# Mutating a minibinder against a Sphingobacterium DUF4625 protein

An aspartate sits on a loop of the DUF4625 domain-containing protein from Sphingobacterium, placing a negative charge beside a proline and a tyrosine. Nearby strands offer a mix of hydrophobic and polar side chains. This surface is the target site for a 78-residue minibinder.

Target sequence: MKCFFYSLLFIVLFNTPQFVFAQEAEDPSVHVVNEVQFDLKSIKTGGDTLVVDLFAISYEKDPREFRLNVFGTNLTDSDGVEHLFTSVQVGRVIVNISERQNYLNYLLNQDVPVAIQLKLTPTTDAIKKAKQVKLVFAAFEEEGKFVEARLNLGK

Starting binder sequence: NEDESYTIDDRYRILFNKMKYFLKKILPPDQQEKLSMSRDGDKITVDTSNFTDEQKEKYEKMKEDIEELRRRIKEESQ

Here is the predicted structure of the unmutated complex.
């Protein structure tokens, strides 16, 4: 009788479901906001200009307008100071901050990566050690509402 | 600067992140924390053993959409 109980207990323990808590590593360079995925690709300094390269990918089945708020989009430096980018590019469309244009509009097609390039001139040591890039853009089909994608920089 | 193109593996990773995002939208928070899924190249595996019938139905529809996109990516890479 004891051998039967030991065998039954062993079978139960062996057959208990294993909880797999192995996470797929969260990729800190990837953020999804309002069904747009942002992939941070690189942050580089060329001369006195900091250049942030990323991609935006829309999940929407239909083409969607991506309306980037140029004055809402910024970089937070290592001292916590926010800086506007001197130029913002989405695909082939460029807006320089000197133009005082509030928005950059670009059409995103489903699952097609679109390059975004953000430039800040001049750089400083604090800017080169930036903590965060924030993109502000219009919420899809919600008039007057804006959303934020906050890309934390691993510096 | 030269444009940094997405690799085909990057595109499969985008599909994986897309499926994870939409799965989390249909799961309550405590079930989101237990979501078990993995990727091997273009193949996505999801453990649906804890899904309700309604959640499984939504998953299967979303899986069909993702498989179509996967096929398009594979065709474009050839």
């Amino acid at each position: 009788m004891k051998c039967f109980f030991y065998s039954l207990l062993f079978i139960v323990l062996f057959n208990t479901p294993q909880f797999v808590f192995a996470q797929e590593a969260e990729d800190p360079s990837v953020h999804v906001v309002n069904e747009v995925q942002f992939d941070l690709k690189s942050i580089k300094t060329g001369g006195d200009t900091l250049v942030v390269d990323l991609f935006a990918i829309s999940y929407e089945k239909d083409p969607r307008e991506f309306r980037l708020n140029v004055f809402g989009t910024n970089l937070t430096d290592s001292d916590g100071v926010e800086h506007l980018f001197t130029s913002v590019q989405v695909g082939r469309v460029i807006v320089n901050i000197s133009e005082r244009q509030n928005y950059l509009n670009y059409l995103l097609n489903q699952d097609v990566p679109v390059a975004i390039q953000l430039k800040l001139t001049p750089t400083t040591d604090a800017i080169k050690k930036a903590k965060q890039v924030k993109l502000v853009f219009a919420a899809f089909e919600e008039e007057g509402k804006f959303v934020e994608a906050r890309l934390n920089l691993g510096k | 600067n030269e444009d940094e193109s997405y690799t085909i593996d990057d595109r499969y990773r985008i599909l994986f992140n897309k499926m994870k995002y939409f799965l989390k939208k249909i799961l309550p928070p405590d079930q989101q924390e237990k979501l078990s899924m993995s990727r091997d190249g273009d193949k996505i595996t999801v453990d649906t053993s804890n899904f309700t019938d309604e959640q499984k139905e939504k998953y299967e529809k979303m899986k069909e959409d993702i498989e179509e996109l996967r096929r398009r990516i594979k065709e474009e890479s050839q």

That aspartate is the target's D111. In the starting design, the binder meets it with K18 from helix 1 and L69 from helix 3, while helix 1 also lies against the target's strands. All structures and binding effects described here come from computation, and none has been measured.

Each mutant is made from the running best and compared with it. Mutations are always in the binder.

## K18L

What happens when leucine replaces this helix 1 lysine?

Result: K18L is expected to be a far weaker binder. The lysine rests against target Y59 and forms a salt bridge with target D111. Leucine cannot pair with a charge, a likely reason why the mutant has no reliable modelled position on the target.

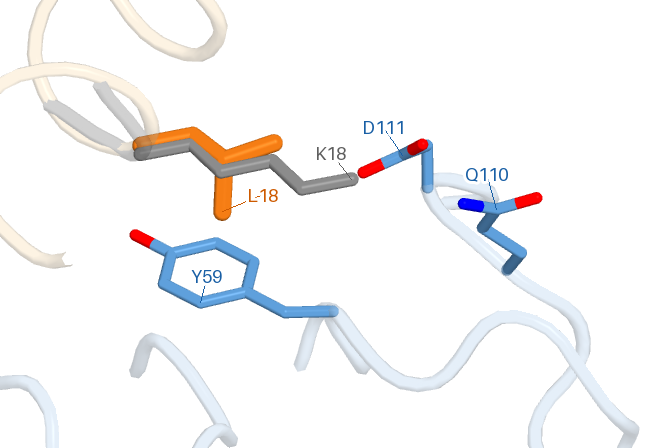
K18L overlaid on the earlier pose near target Y59, Q110 and D111, with the old side chain gray, the new one orange and target residues blue. Only one of the repeated predictions is pictured each time, with dashes for its possible hydrogen bonds; the text goes by what most predictions agree on, which may be fewer bonds.

## Y21K

How does lysine fare in place of the tyrosine one turn along?

Result: Y21K is expected to reduce affinity sharply. The tyrosine lies across target V32, E35 and Y59, whereas the mutant cannot be placed with confidence. A slender lysine may be a poor substitute for the broad ring.

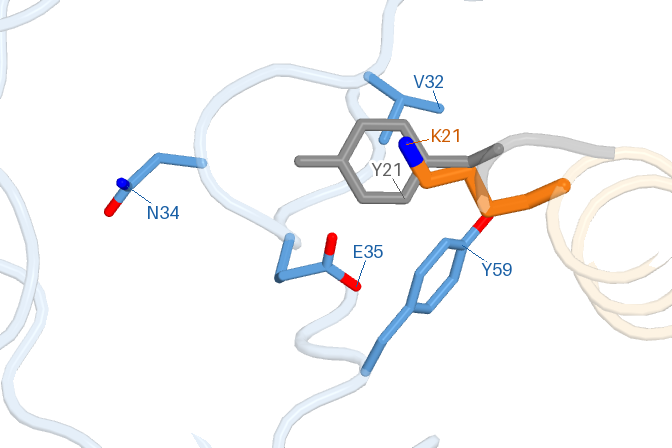
Y21K beside target V32, N34, E35 and Y59.

## K18H

What does histidine do at position 18?

Result: A much weaker binder is expected from K18H, and no dependable pose emerges. Histidine is shorter than lysine and mostly uncharged at neutral pH, so it probably cannot reproduce the salt bridge to target D111.

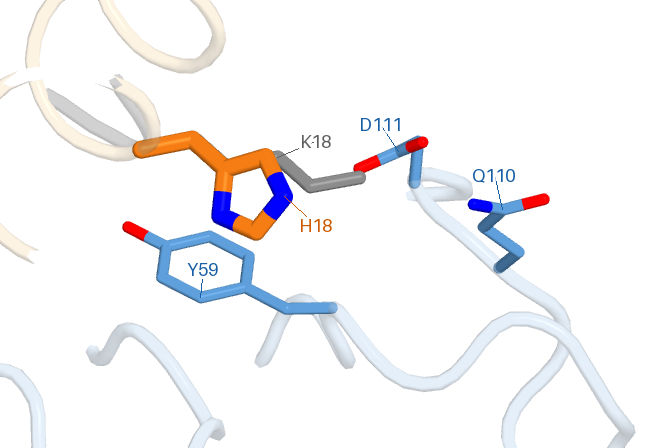
K18H overlaid on the earlier pose, with target Y59, Q110 and D111.

## L69F

What if the leucine on helix 3 becomes phenylalanine?

Result: L69F is expected to enhance affinity and becomes the running best. Both side chains lean on target D111, and elsewhere binder T45 gains contact with target F21. The local contacts do not explain the improvement.

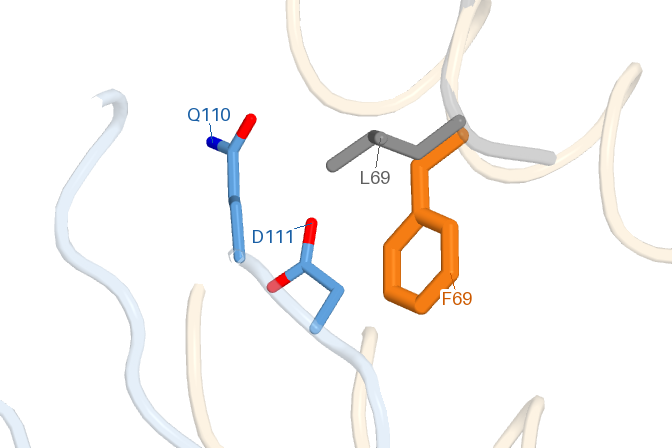
L69F next to target Q110 and D111.

## I14T

How does a polar threonine compare with isoleucine in helix 1?

Result: The I14T mutant is expected to be a stronger binder, so the running best now carries I14T/L69F. Isoleucine rests on target I57, while threonine touches target Q37 and hydrogen bonds to it. Threonine has both a methyl and a hydroxyl, which may suit strands where hydrophobic and polar residues sit together.

Contacts change elsewhere too. Binder Y6 settles against target D39, and the salt bridge from binder D65 to target K61 is lost.

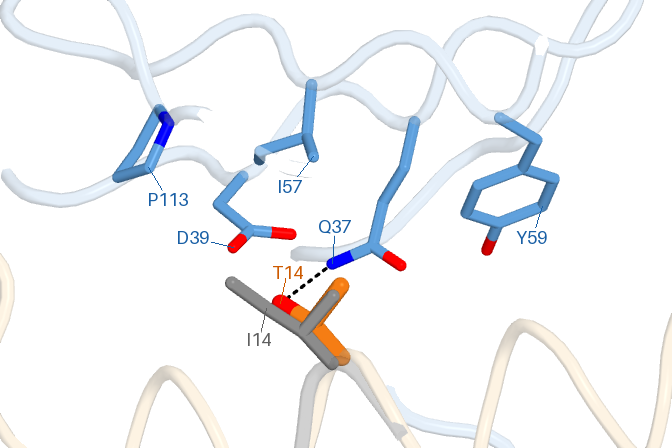
I14T among target Q37, D39, I57, Y59 and P113.

## F69R

What does a positive charge bring to position 69?

Result: F69R is expected to leave affinity about the same and is not kept. Arginine lies against target D111 as phenylalanine does, without forming a salt bridge. Binder R72 loses its own bridge to D111, so the added charge brings no extra pairing there.

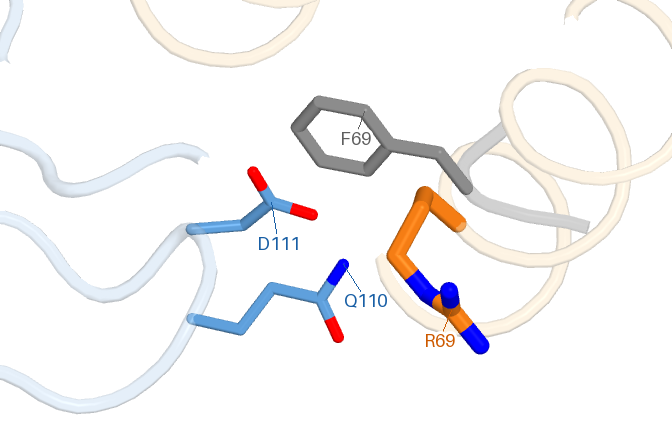
F69R with target Q110 and D111.

## F69L

What happens if leucine returns to position 69, now alongside T14?

Result: F69L is expected to enhance affinity, giving a running best that carries only I14T. Leucine still touches target D111, but the binder shifts. Its T14 now reaches target I57 and makes a backbone hydrogen bond with target Q37, and its D10 meets target F55. Binder E4 also leaves the like charge of target D53.

The opposite swap is favored when position 14 is isoleucine, so the preference at 69 appears to depend on the rest of the interface.

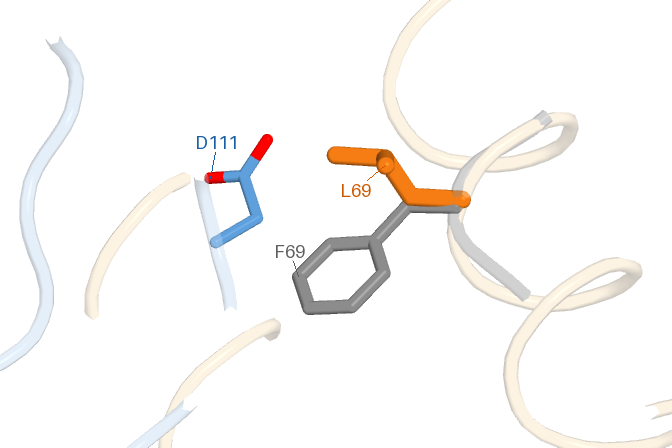
F69L at target D111, with the old binder superimposed on the new pose.

## T14L

How does leucine behave at position 14?

Result: Affinity is expected to fall with T14L. Threonine contacts target D39 and I57 and bonds with Q37, whereas leucine meets target D39 and P113 in a shifted pose. Binder K18 loses its backbone hydrogen bond with Q37 too. With both leucine and isoleucine trailing threonine, a smaller, partly polar residue seems to fit better.

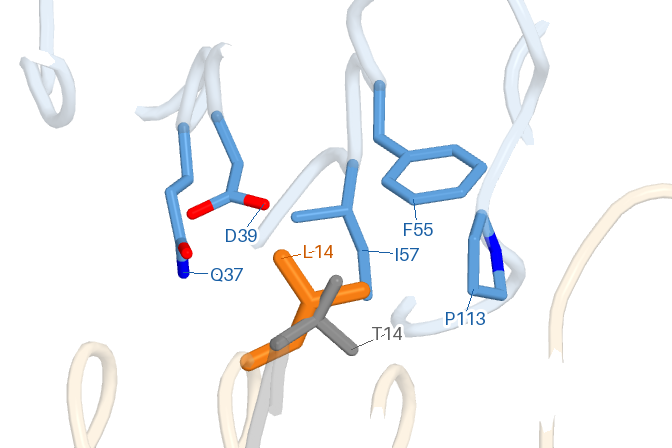
T14L amid target Q37, D39, F55, I57 and P113.

## R13L

What follows from swapping the neighboring arginine for leucine?

Result: R13L is expected to be a much weaker binder. Arginine only grazes target D39, K41 and F55, and leucine just brushes D39. Such light contacts hardly explain the drop, though the binder does move, and its K18 loses the backbone hydrogen bond with target Q37.

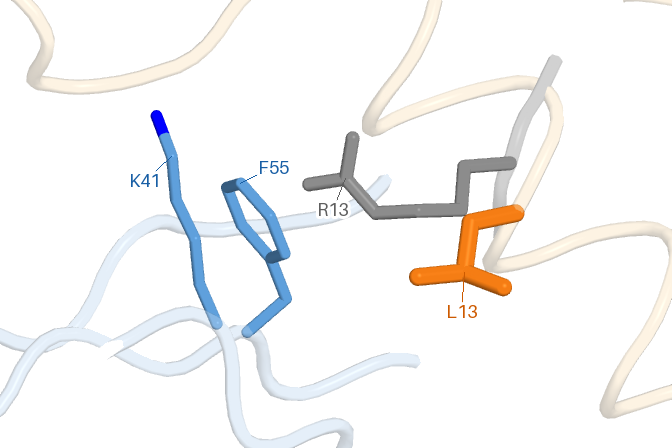
R13L near target K41 and F55.

## Y6M

What if a flexible methionine replaces the tyrosine in the loop before helix 1?

Result: Y6M is expected to reduce affinity greatly. Tyrosine sits against target F55 and P113. Methionine touches both and adds target D39 and I57, but the pose changes, costing binder T14 its backbone bond with target Q37 and binder N17 its hydrogen bond to D39. The rigid ring may help position the helix.

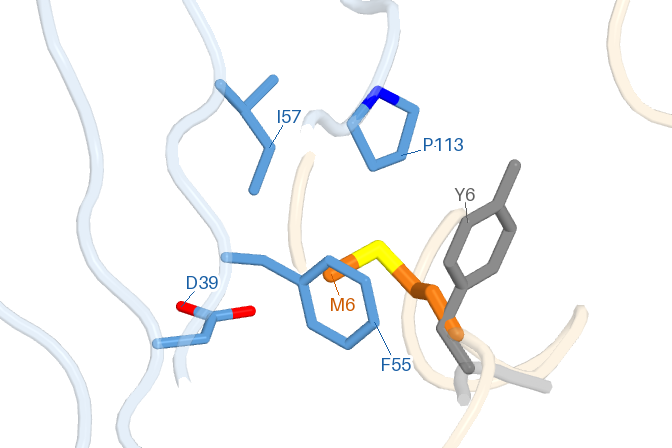
Y6M with target D39, F55, I57 and P113, the old binder overlaid on the new pose.

## Y21K with T14 in place

How does lysine at position 21 fare in this background?

Result: Y21K is expected to give a weaker binder. Lysine keeps the tyrosine's contacts with target V32 and Y59 and adds a salt bridge to target E35. However, the binder moves, and its T14 and N17 lose their bonds with target Q37 and D39. The new charge pair apparently does not compensate.

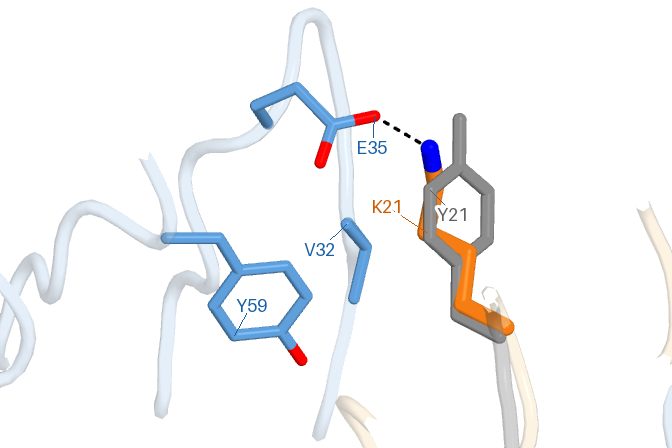
Y21K with target V32, E35 and Y59, the old binder superimposed on the new pose.

## R11L

What does leucine do in place of the arginine at position 11 of helix 1?

Result: R11L is expected to reduce affinity. Arginine donates a hydrogen bond to the backbone of target D111 and lies along target P113. Leucine, shorter and without a side-chain donor, holds no lasting contact with the target, and the pose shifts.

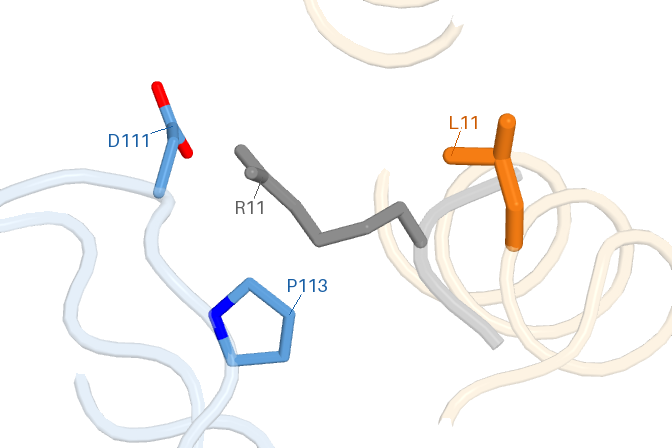
R11L beside target D111 and P113.

## R11N

How does a polar asparagine compare at the same position?

Result: A far weaker binder is expected from R11N. The hydrogen bond to the backbone of target D111 disappears, and the contact with target P113 becomes marginal. Asparagine can donate hydrogen bonds but is probably too short to do so here.

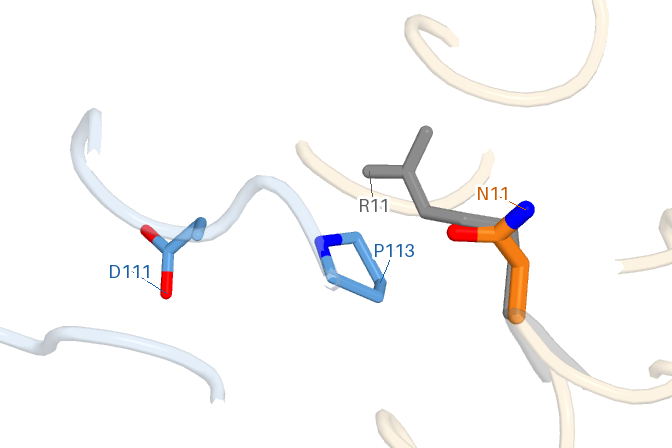
R11N near target D111 and P113.

## K18A

What happens when position 18 becomes alanine?

Result: K18A is expected to cut affinity steeply. Lysine contacts target Y59, pairs with target D111 and has a backbone hydrogen bond with target Q37. Alanine, like leucine and histidine, yields no trustworthy pose, which suggests that the long, positive side chain is an anchor.

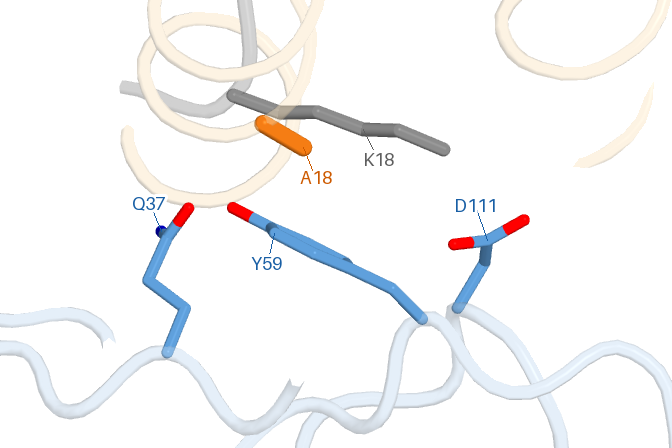
K18A with target Q37, Y59 and D111.

## L69D

What does a negative charge bring to position 69?

Result: L69D is expected to be a much weaker binder. Where leucine rests on target D111, aspartate brings two negative charges close together, and the binder shifts. Repulsion is the likely cause.

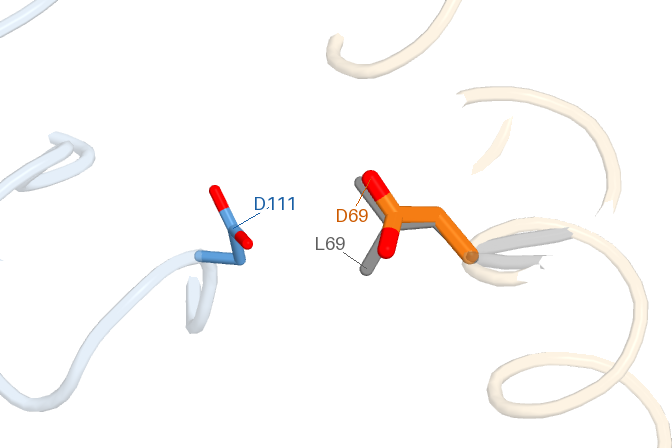
L69D at target D111, with the old binder overlaid on the new pose.

## D10W

How does tryptophan fare in place of this helix 1 aspartate?

Result: A large loss of affinity is expected with D10W. Aspartate touches target F55 and forms a salt bridge with target K41. Tryptophan gives up that bridge, spreads over target D39, F55, I57 and P113, and hydrogen bonds to D39.

In the altered pose, binder R11 loses its hold on target D111 and P113. The bulky ring seems to gain contacts at the expense of more useful ones.

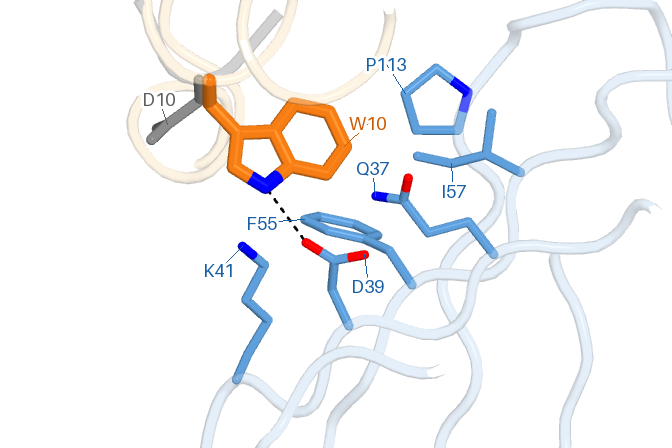
D10W among target Q37, D39, K41, F55, I57 and P113, the old binder superimposed on the new pose.

## R11Q

What about glutamine, one carbon longer than asparagine, at position 11?

Result: R11Q is expected to reduce affinity sharply. Glutamine keeps neither the arginine's bond to the backbone of target D111 nor its contact with target P113. All three replacements are shorter and uncharged, so reach, charge or both may matter.

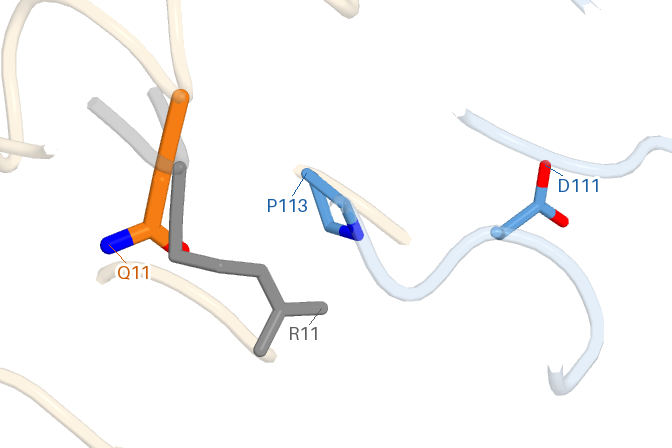
R11Q next to target D111 and P113.

## L69V

How does the smaller valine compare with leucine at position 69?

Result: L69V is expected to bind about as well as the running best and is not carried forward. Valine sits against target D111 just as leucine does, suggesting some freedom in size here.

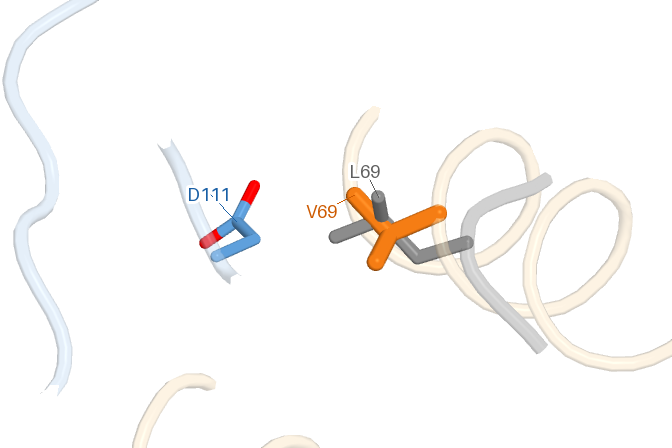
L69V beside target D111.

## N17R

What if arginine replaces the asparagine in the middle of helix 1?

Result: N17R is expected to be a far weaker binder. Asparagine touches target V30 and hydrogen bonds to target D39. Arginine retains only the V30 contact and does not pair with D39 despite their opposite charges. It may be too long, since the binder shifts and its D10, R11 and T14 all lose contacts.

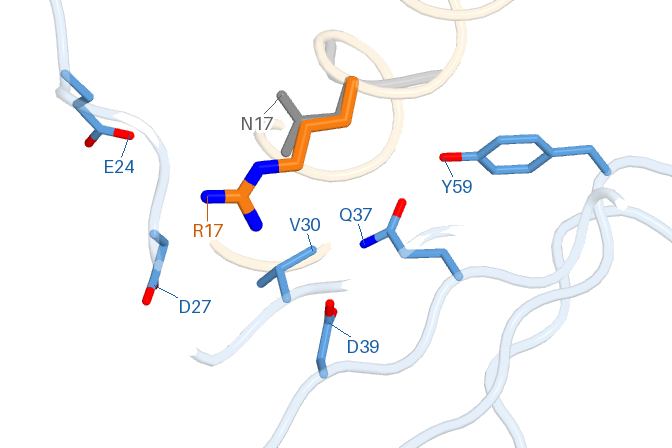
N17R with target E24, D27, V30, Q37, D39 and Y59, the old binder overlaid on the new pose.

## The overall best: I14T

The highest-ranked design differs from the start only by I14T, because L69F is adopted and later reversed. It is expected to be a far stronger binder than the start, and its interface is predicted with confidence.

Final binder sequence: NEDESYTIDDRYRTLFNKMKYFLKKILPPDQQEKLSMSRDGDKITVDTSNFTDEQKEKYEKMKEDIEELRRRIKEESQ

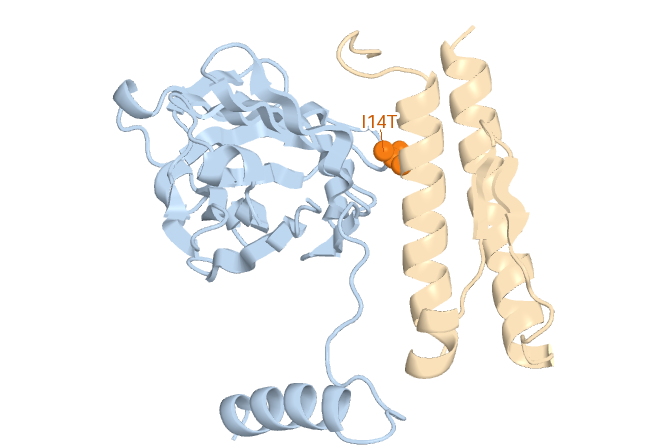
The whole final complex, with the target pale blue, the binder pale orange and the I14T side chain as orange spheres.

## What this target wants from a binder

The predictions favor an interface carried mainly by helix 1. Facing the target's loops, they call for long, positive side chains: binder K18 to pair with target D111 and lie against Y59, and binder R11 to reach the D111 backbone and P113.

Over the strands, they favor compact polar residues. Binder D10 pairs with target K41, binder T14 fits among target Q37, D39 and I57, and binder N17 hydrogen bonds to D39. Arginine is also preferred to leucine at binder position 13, despite its faint contacts.

Aromatic rings flank this center, with binder Y6 on target F55 and P113, and binder Y21 on target V32 and Y59. Binder F22 also touches Y59, though no mutant tests it. On helix 3, leucine or valine is favored at position 69 once T14 is present.

The predictions argue against an acidic residue at 69, shorter uncharged residues at 11 or 18, flexible replacements for the two tyrosines, and extra bulk at 10, 14 or 17. Several mutants add contacts yet are expected to bind more weakly, so a new contact is best judged together with what the rest of the helix gives up.